The target is bacterial thymidylate synthase: MQITHLLEYTSRTQLRQWLAENHQTAKECWVTVNRSKQPRTDCIPYVEAVEEALCFGWIDSTVKRLPDGRCAQRLSPRRKSSHWTDLNLQRCRSLAERGLMTEAGWQAMPE

The starting binder is a nanobody, numbered sequentially along its chain: QVQLVESGGGLVQAGGSLRLSCAVSGRTRHIIAVGWFRQAPGKEREFVATILWFSGSTLYADSVKGRFTISRDTAKNMVFLQMNSLKIEDTALYYCAVIDRTPDLDLPNEAQYKYWGQGTQVTVSS

Every structure here, and every gain, loss or tie, is computed rather than measured.

## Mutant 1

We begin with Thr102Val, in the binder's CDR3, where threonine only grazes the target's Met101 and Trp106. Predicted binding is better than that of the starting design, so this becomes the current lead. Valine rests against the target's Met101, Thr102, Glu103 and Trp106, with a backbone hydrogen bond to Glu103. Trading a hydroxyl for a methyl probably suits this largely nonpolar patch.

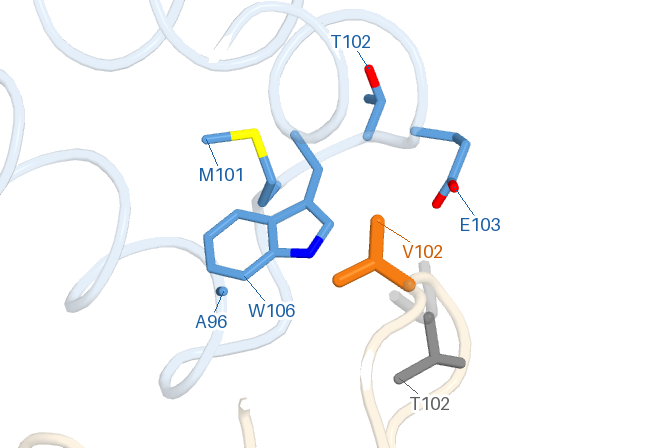
Thr102Val near the target's Met101 and Trp106, with the old side chain gray, the new one orange and target residues blue. Only one of the repeated predictions is pictured each time, with dashes for its possible hydrogen bonds; only those that persist from model to model count as bonds in the text.

## Mutant 2

Next is His30Tyr + Ser55Arg + Val102Ser. His30, in CDR1, touches the target's Met109 and hydrogen-bonds to its Trp106 backbone; Ser55, in CDR2, bonds to its Glu97; Val102 covers the nonpolar patch. These mutations may render the binder less potent than the current lead. Tyrosine bonds to the target's Pro110 instead, arginine loses the side-chain bond, and serine loses valine's packing. Any could be responsible.

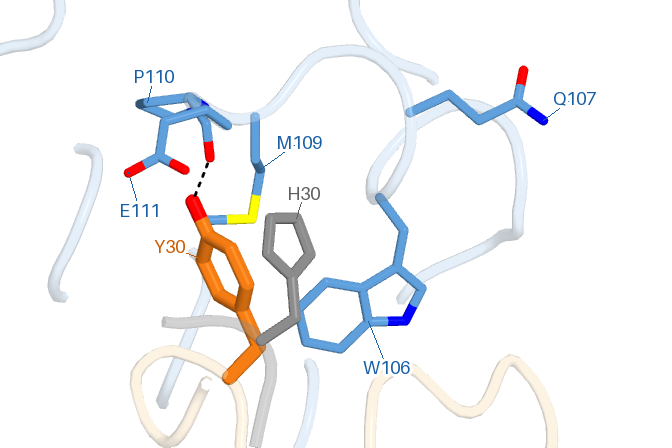
His30Tyr near the target's Trp106, Met109 and Pro110.

## Mutant 3

Phe54Leu replaces a CDR2 ring lying along the target's Gln90, Arg93, Ser94 and Glu97. The predicted binding call is essentially no change, and the lead stays. Leucine keeps Arg93, Ser94 and the backbone bond to Glu97, so the ring seems dispensable.

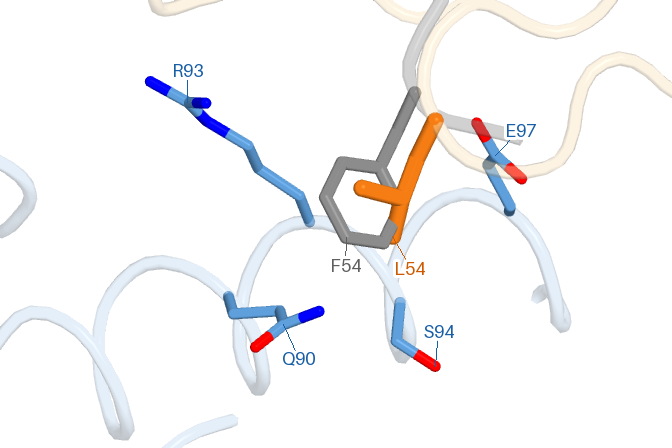
Phe54Leu near the target's Gln90, Arg93, Ser94 and Glu97.

## Mutant 4

Now we take Arg27Leu + Ile31Thr + Leu105Val. In CDR1, Arg27 bonds to the target's Gln107 and forms a salt bridge with Glu111, while Ile31 brushes its Trp106. In CDR3, Leu105 leans on the target's Glu97. The model gives severely impaired binding. It cannot place the binder reliably, so we have no contacts to interpret.

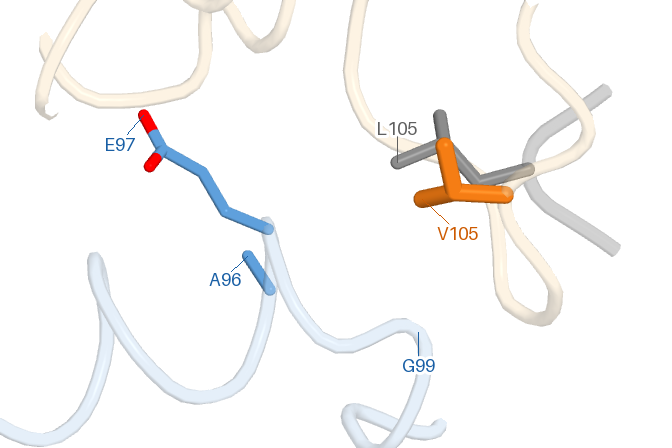
Leu105Val near the target's Ala96, Glu97 and Gly99.

## Mutant 5

In Phe54Tyr + Arg101Tyr + Val102Arg, the binder's Phe54 and Val102 start well packed, while its Arg101 skims the target's Glu103 and Trp106. According to the prediction, this mutant binds far worse than the current lead. Tyr101 gains contacts, but Tyr54 loses the target's Gln90 and Ser94, and Arg102 finds no stable partner. A long, charged side chain may fit valine's patch poorly.

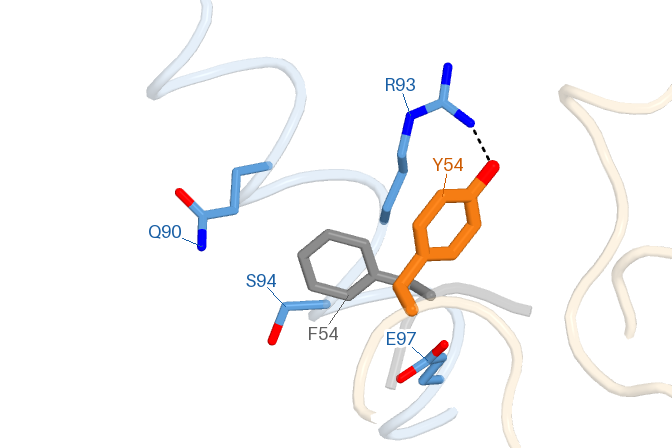
Phe54Tyr near the target's Arg93 and Glu97.

## Mutant 6

Leu52Arg changes a CDR2 residue resting on the target's Glu97. The modelled interaction is greatly weakened. Arginine touches Glu97 without forming a salt bridge, and the binder's Arg27 and His30 lose hydrogen bonds. Perhaps the bulky guanidinium group shifts the binder.

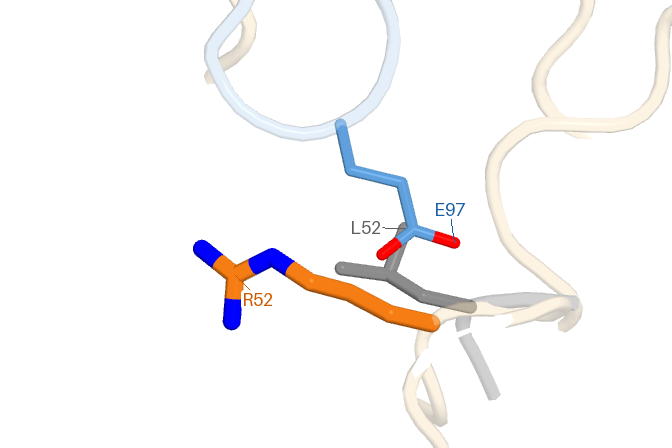
Leu52Arg beside the target's Glu97.

## Mutant 7

Arg27Asn replaces the binder's link to the target's Gln107 and Glu111. Predicted binding is much worse than that of the current lead. Asparagine makes no lasting contact, probably because it lacks both the reach and the charge to engage the glutamate.

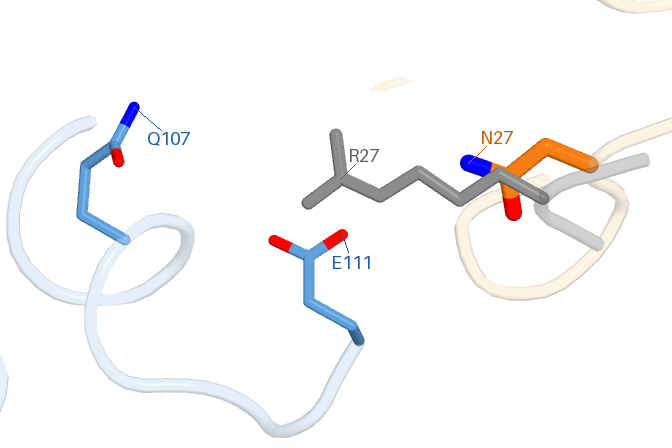
Arg27Asn near the target's Gln107 and Glu111.

## Mutant 8

Here we have Trp53Phe + Asp100Thr + Val102Thr. The binder's Trp53 grazes the target's Glu97, Asp100 makes a backbone bond to the target's Trp106, and Val102 lies beside that ring. The combination may leave the binder far less potent than the current lead. Phe53 still only grazes, and both threonines touch weakly. Undoing the valine substitution likely contributes.

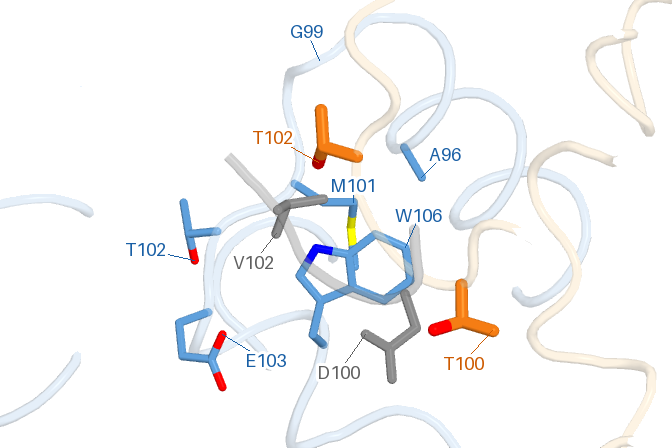
Val102Thr and Asp100Thr near the target's Met101, Glu103 and Trp106.

## Mutant 9

His30Tyr now comes alone, replacing the histidine bonded to the target's Trp106 backbone. The predicted call is a loss. Tyrosine still touches the target's Trp106 and Met109 but bonds to Pro110, and the binder's Asp100 also loses its Trp106 bond. The larger ring may disturb how both loops sit.

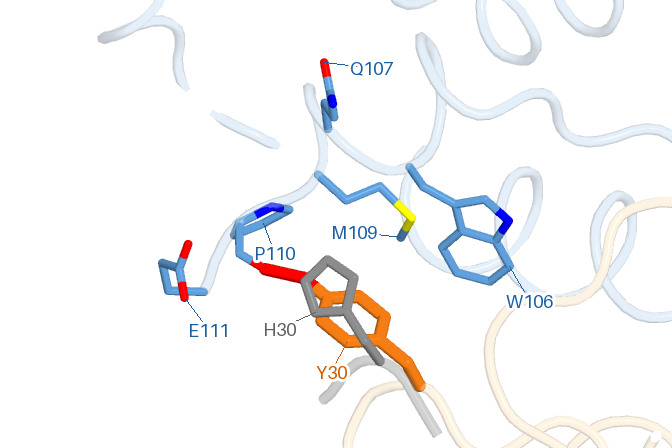
His30Tyr near the target's Trp106, Met109 and Pro110.

## Mutant 10

Next comes Arg29Leu + His30Lys + Leu52Lys. The binder's Arg29 contacts the target's Glu111 but sits near its positively charged Arg93. His30 holds the target's Trp106 and Met109, and Leu52 touches its Glu97. The model gives improved binding, and all three mutations enter the current lead.

Leu29 lies against the target's Pro110 and Glu111, removing the like-charge pairing. Lys30 keeps histidine's contacts. Lys52 adds a hydrogen bond to the Glu97 backbone, which arginine did not, so shape may matter more than charge there. We cannot divide the credit.

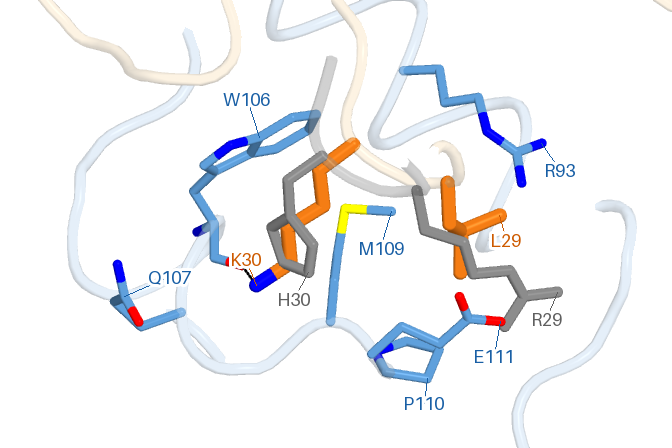
His30Lys and Arg29Leu near the target's Arg93, Trp106, Pro110 and Glu111.

## Mutant 11

Leu105Met changes the CDR3 leucine resting on the target's Glu97. According to the prediction, it binds worse than the current lead. Methionine moves to the target's Gly99, and the binder's Val102 loses some packing. Leucine's shape may help position the loop.

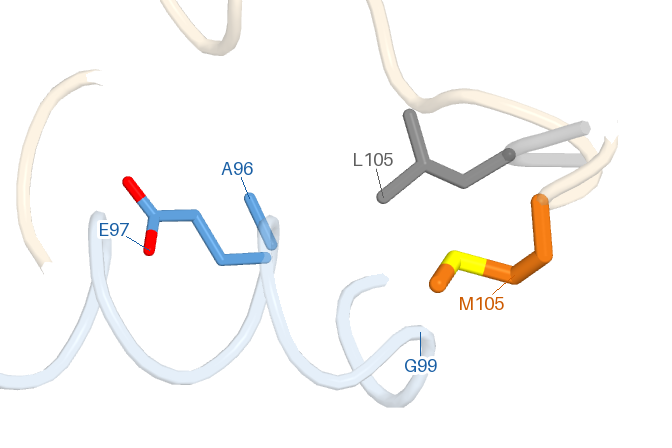
Leu105Met near the target's Glu97 and Gly99.

## Mutant 12

Leu29Ile + Lys30Tyr + Asp100Trp alters the binder's contact with the target's Pro110 and Glu111, and two residues bonded to the target's Trp106. The modelled interaction is much weaker. Ile29 merely brushes the target's Arg93, Tyr30 bonds to Pro110, and Trp100 makes no steady contact. Losing both Trp106 bonds is a plausible cause.

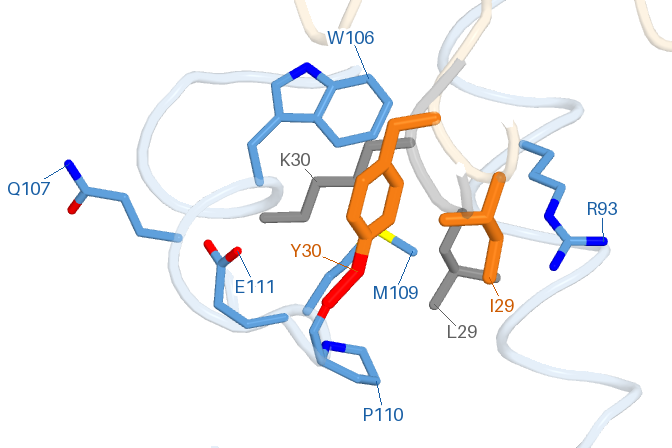
Lys30Tyr and Leu29Ile near the target's Arg93, Trp106 and Pro110.

## Mutant 13

Leu105Lys puts a positive charge where the binder's leucine meets the target's Glu97. Predicted binding is worse than that of the current lead. Lysine holds no contact, and the binder's Val102 again loses packing. Leucine's fit seems worth more than a nearby opposite charge.

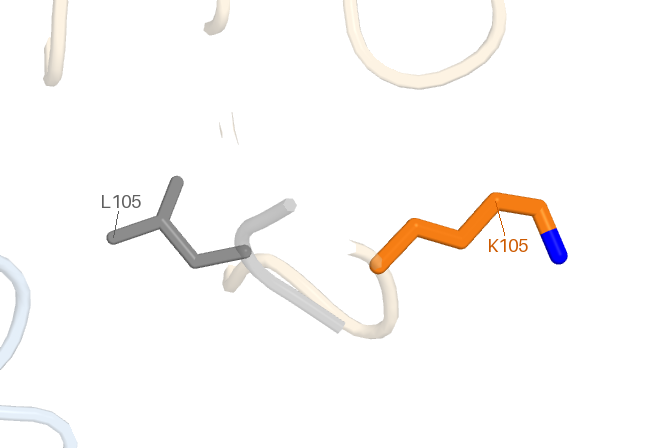
Leu105Lys, with the old binder overlaid on the new pose and no target residue close enough to draw.

## Mutant 14

In Leu29Glu + Pro103Arg + Leu105Met, the binder's leucines start against the target's Pro110, Glu111 and Glu97, while its Pro103 skims the target's Gly99 and Met101. These mutations may make the binder much less potent than the current lead. All three replacements touch only faintly, and Lys30 leaves the target's Trp106 and Met109 for Arg93. The binder appears to have shifted.

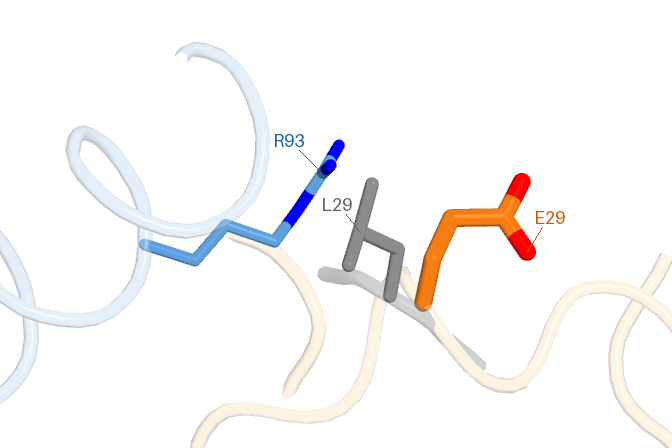
Leu29Glu near the target's Arg93, with the old binder overlaid on the new pose.

## Mutant 15

Ser55Val changes a binder residue that bonds to the target's Glu97 through both backbone and side chain. The predicted call is a loss. Valine touches Glu97 and keeps the backbone bond, so the missing hydroxyl probably explains the cost.

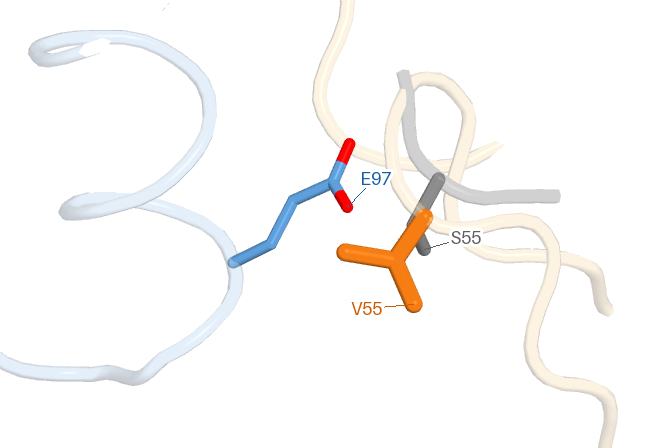
Ser55Val beside the target's Glu97.

## Mutant 16

Lys30His restores the binder's original residue where lysine holds the target's Trp106 and Met109. The model gives strongly impaired binding. This time histidine bonds to the target's Pro110 backbone and loses Met109, while the binder's Asp100 loses its Trp106 bond. In this background, the flexible lysine seems to fit much better.

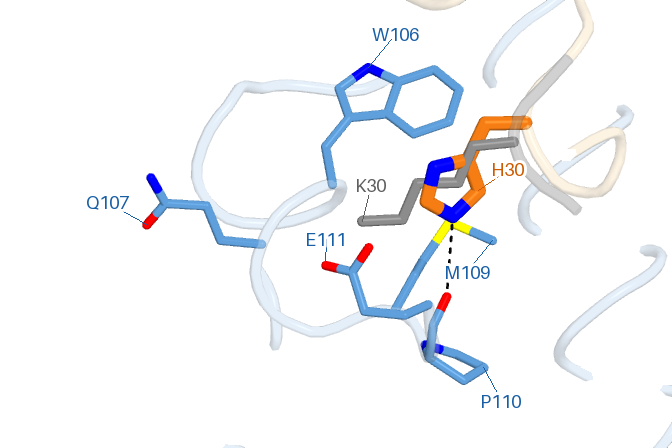
Lys30His near the target's Trp106, Met109 and Pro110.

## Mutant 17

Lys30Tyr replaces that same lysine, bonded to the target's Trp106. According to the prediction, it binds far worse than the current lead. The hydrogen bond again moves to the target's Pro110, and the binder's Asp100 and Val102 lose contacts. A rigid ring here may pull CDR3 out of position.

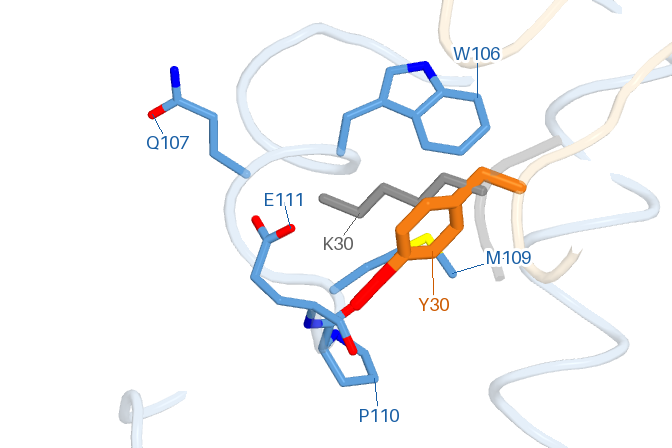
Lys30Tyr near the target's Trp106, Met109 and Pro110.

## Mutant 18

Now consider Phe54Leu + Pro103Val + Asp106Asn. The binder's Phe54 contacts the target's Gln90, Arg93 and Glu97, Pro103 skims its Gly99 and Met101, and Asp106 has no steady partner. The modelled interaction is strengthened, and all three mutations are kept. Leu54 rests on Arg93 and Glu97, and the binder's Leu29 gains a backbone bond to Arg93. Neither Val103 nor Asn106 holds the target, and Phe54Leu alone was neutral earlier, so the contacts do not clearly explain the gain.

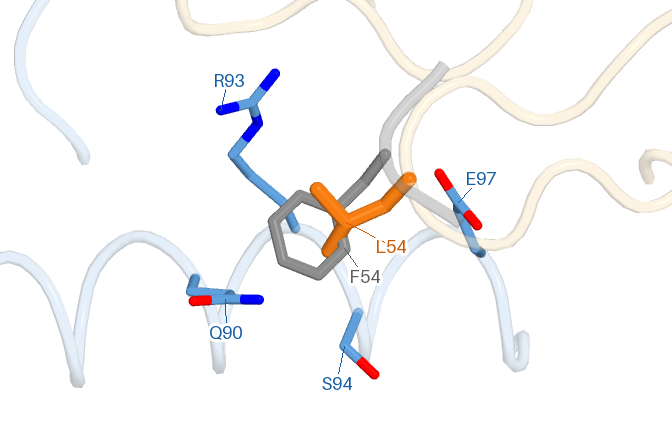
Phe54Leu near the target's Gln90, Arg93 and Glu97.

## What the predictions favor

Mutant 18 is the best design overall, with a confidently modelled interface and predicted binding far better than the start's. It carries Arg29Leu + His30Lys + Leu52Lys + Phe54Leu + Thr102Val + Pro103Val + Asp106Asn.

Its sequence is: QVQLVESGGGLVQAGGSLRLSCAVSGRTLKIIAVGWFRQAPGKEREFVATIKWLSGSTLYADSVKGRFTISRDTAKNMVFLQMNSLKIEDTALYYCAVIDRVVDLNLPNEAQYKYWGQGTQVTVSS

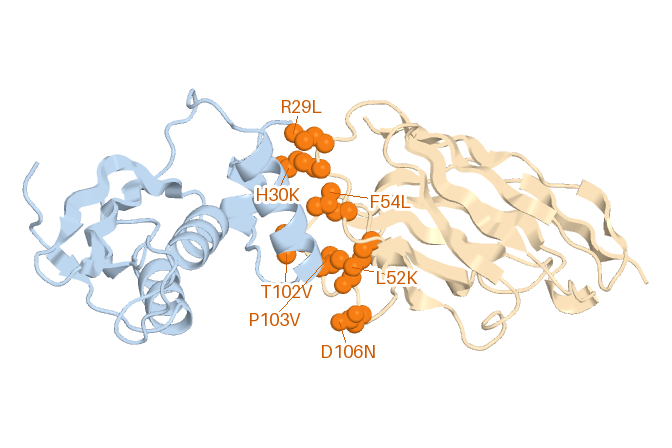
The final complex, with the target pale blue, the binder pale orange and side chains that differ from the start as orange spheres.

The predictions favor a binder that grips the target's Trp106 and Glu97. Around Trp106, they favor nonpolar Ile32 and Val102, a backbone bond from Asp100, and a flexible Lys30 that also forms a salt bridge with the target's Glu111. That end of the target also suits the binder's long, positive Arg27 and nonpolar Leu29.

Around Glu97, they favor hydrogen bonds from the binder's Lys52, its Ser55 hydroxyl and the backbone of residues 53 to 55. Leucine suffices at binder position 54, and it outperforms methionine and lysine at 105.

On the binder, they argue against rings at 30, a short polar residue at 27, arginine at 52, losing the hydroxyl at 55, and polar or charged residues at 102. A positive charge placed near a target glutamate is not enough: it appears to help only when the side chain also fits.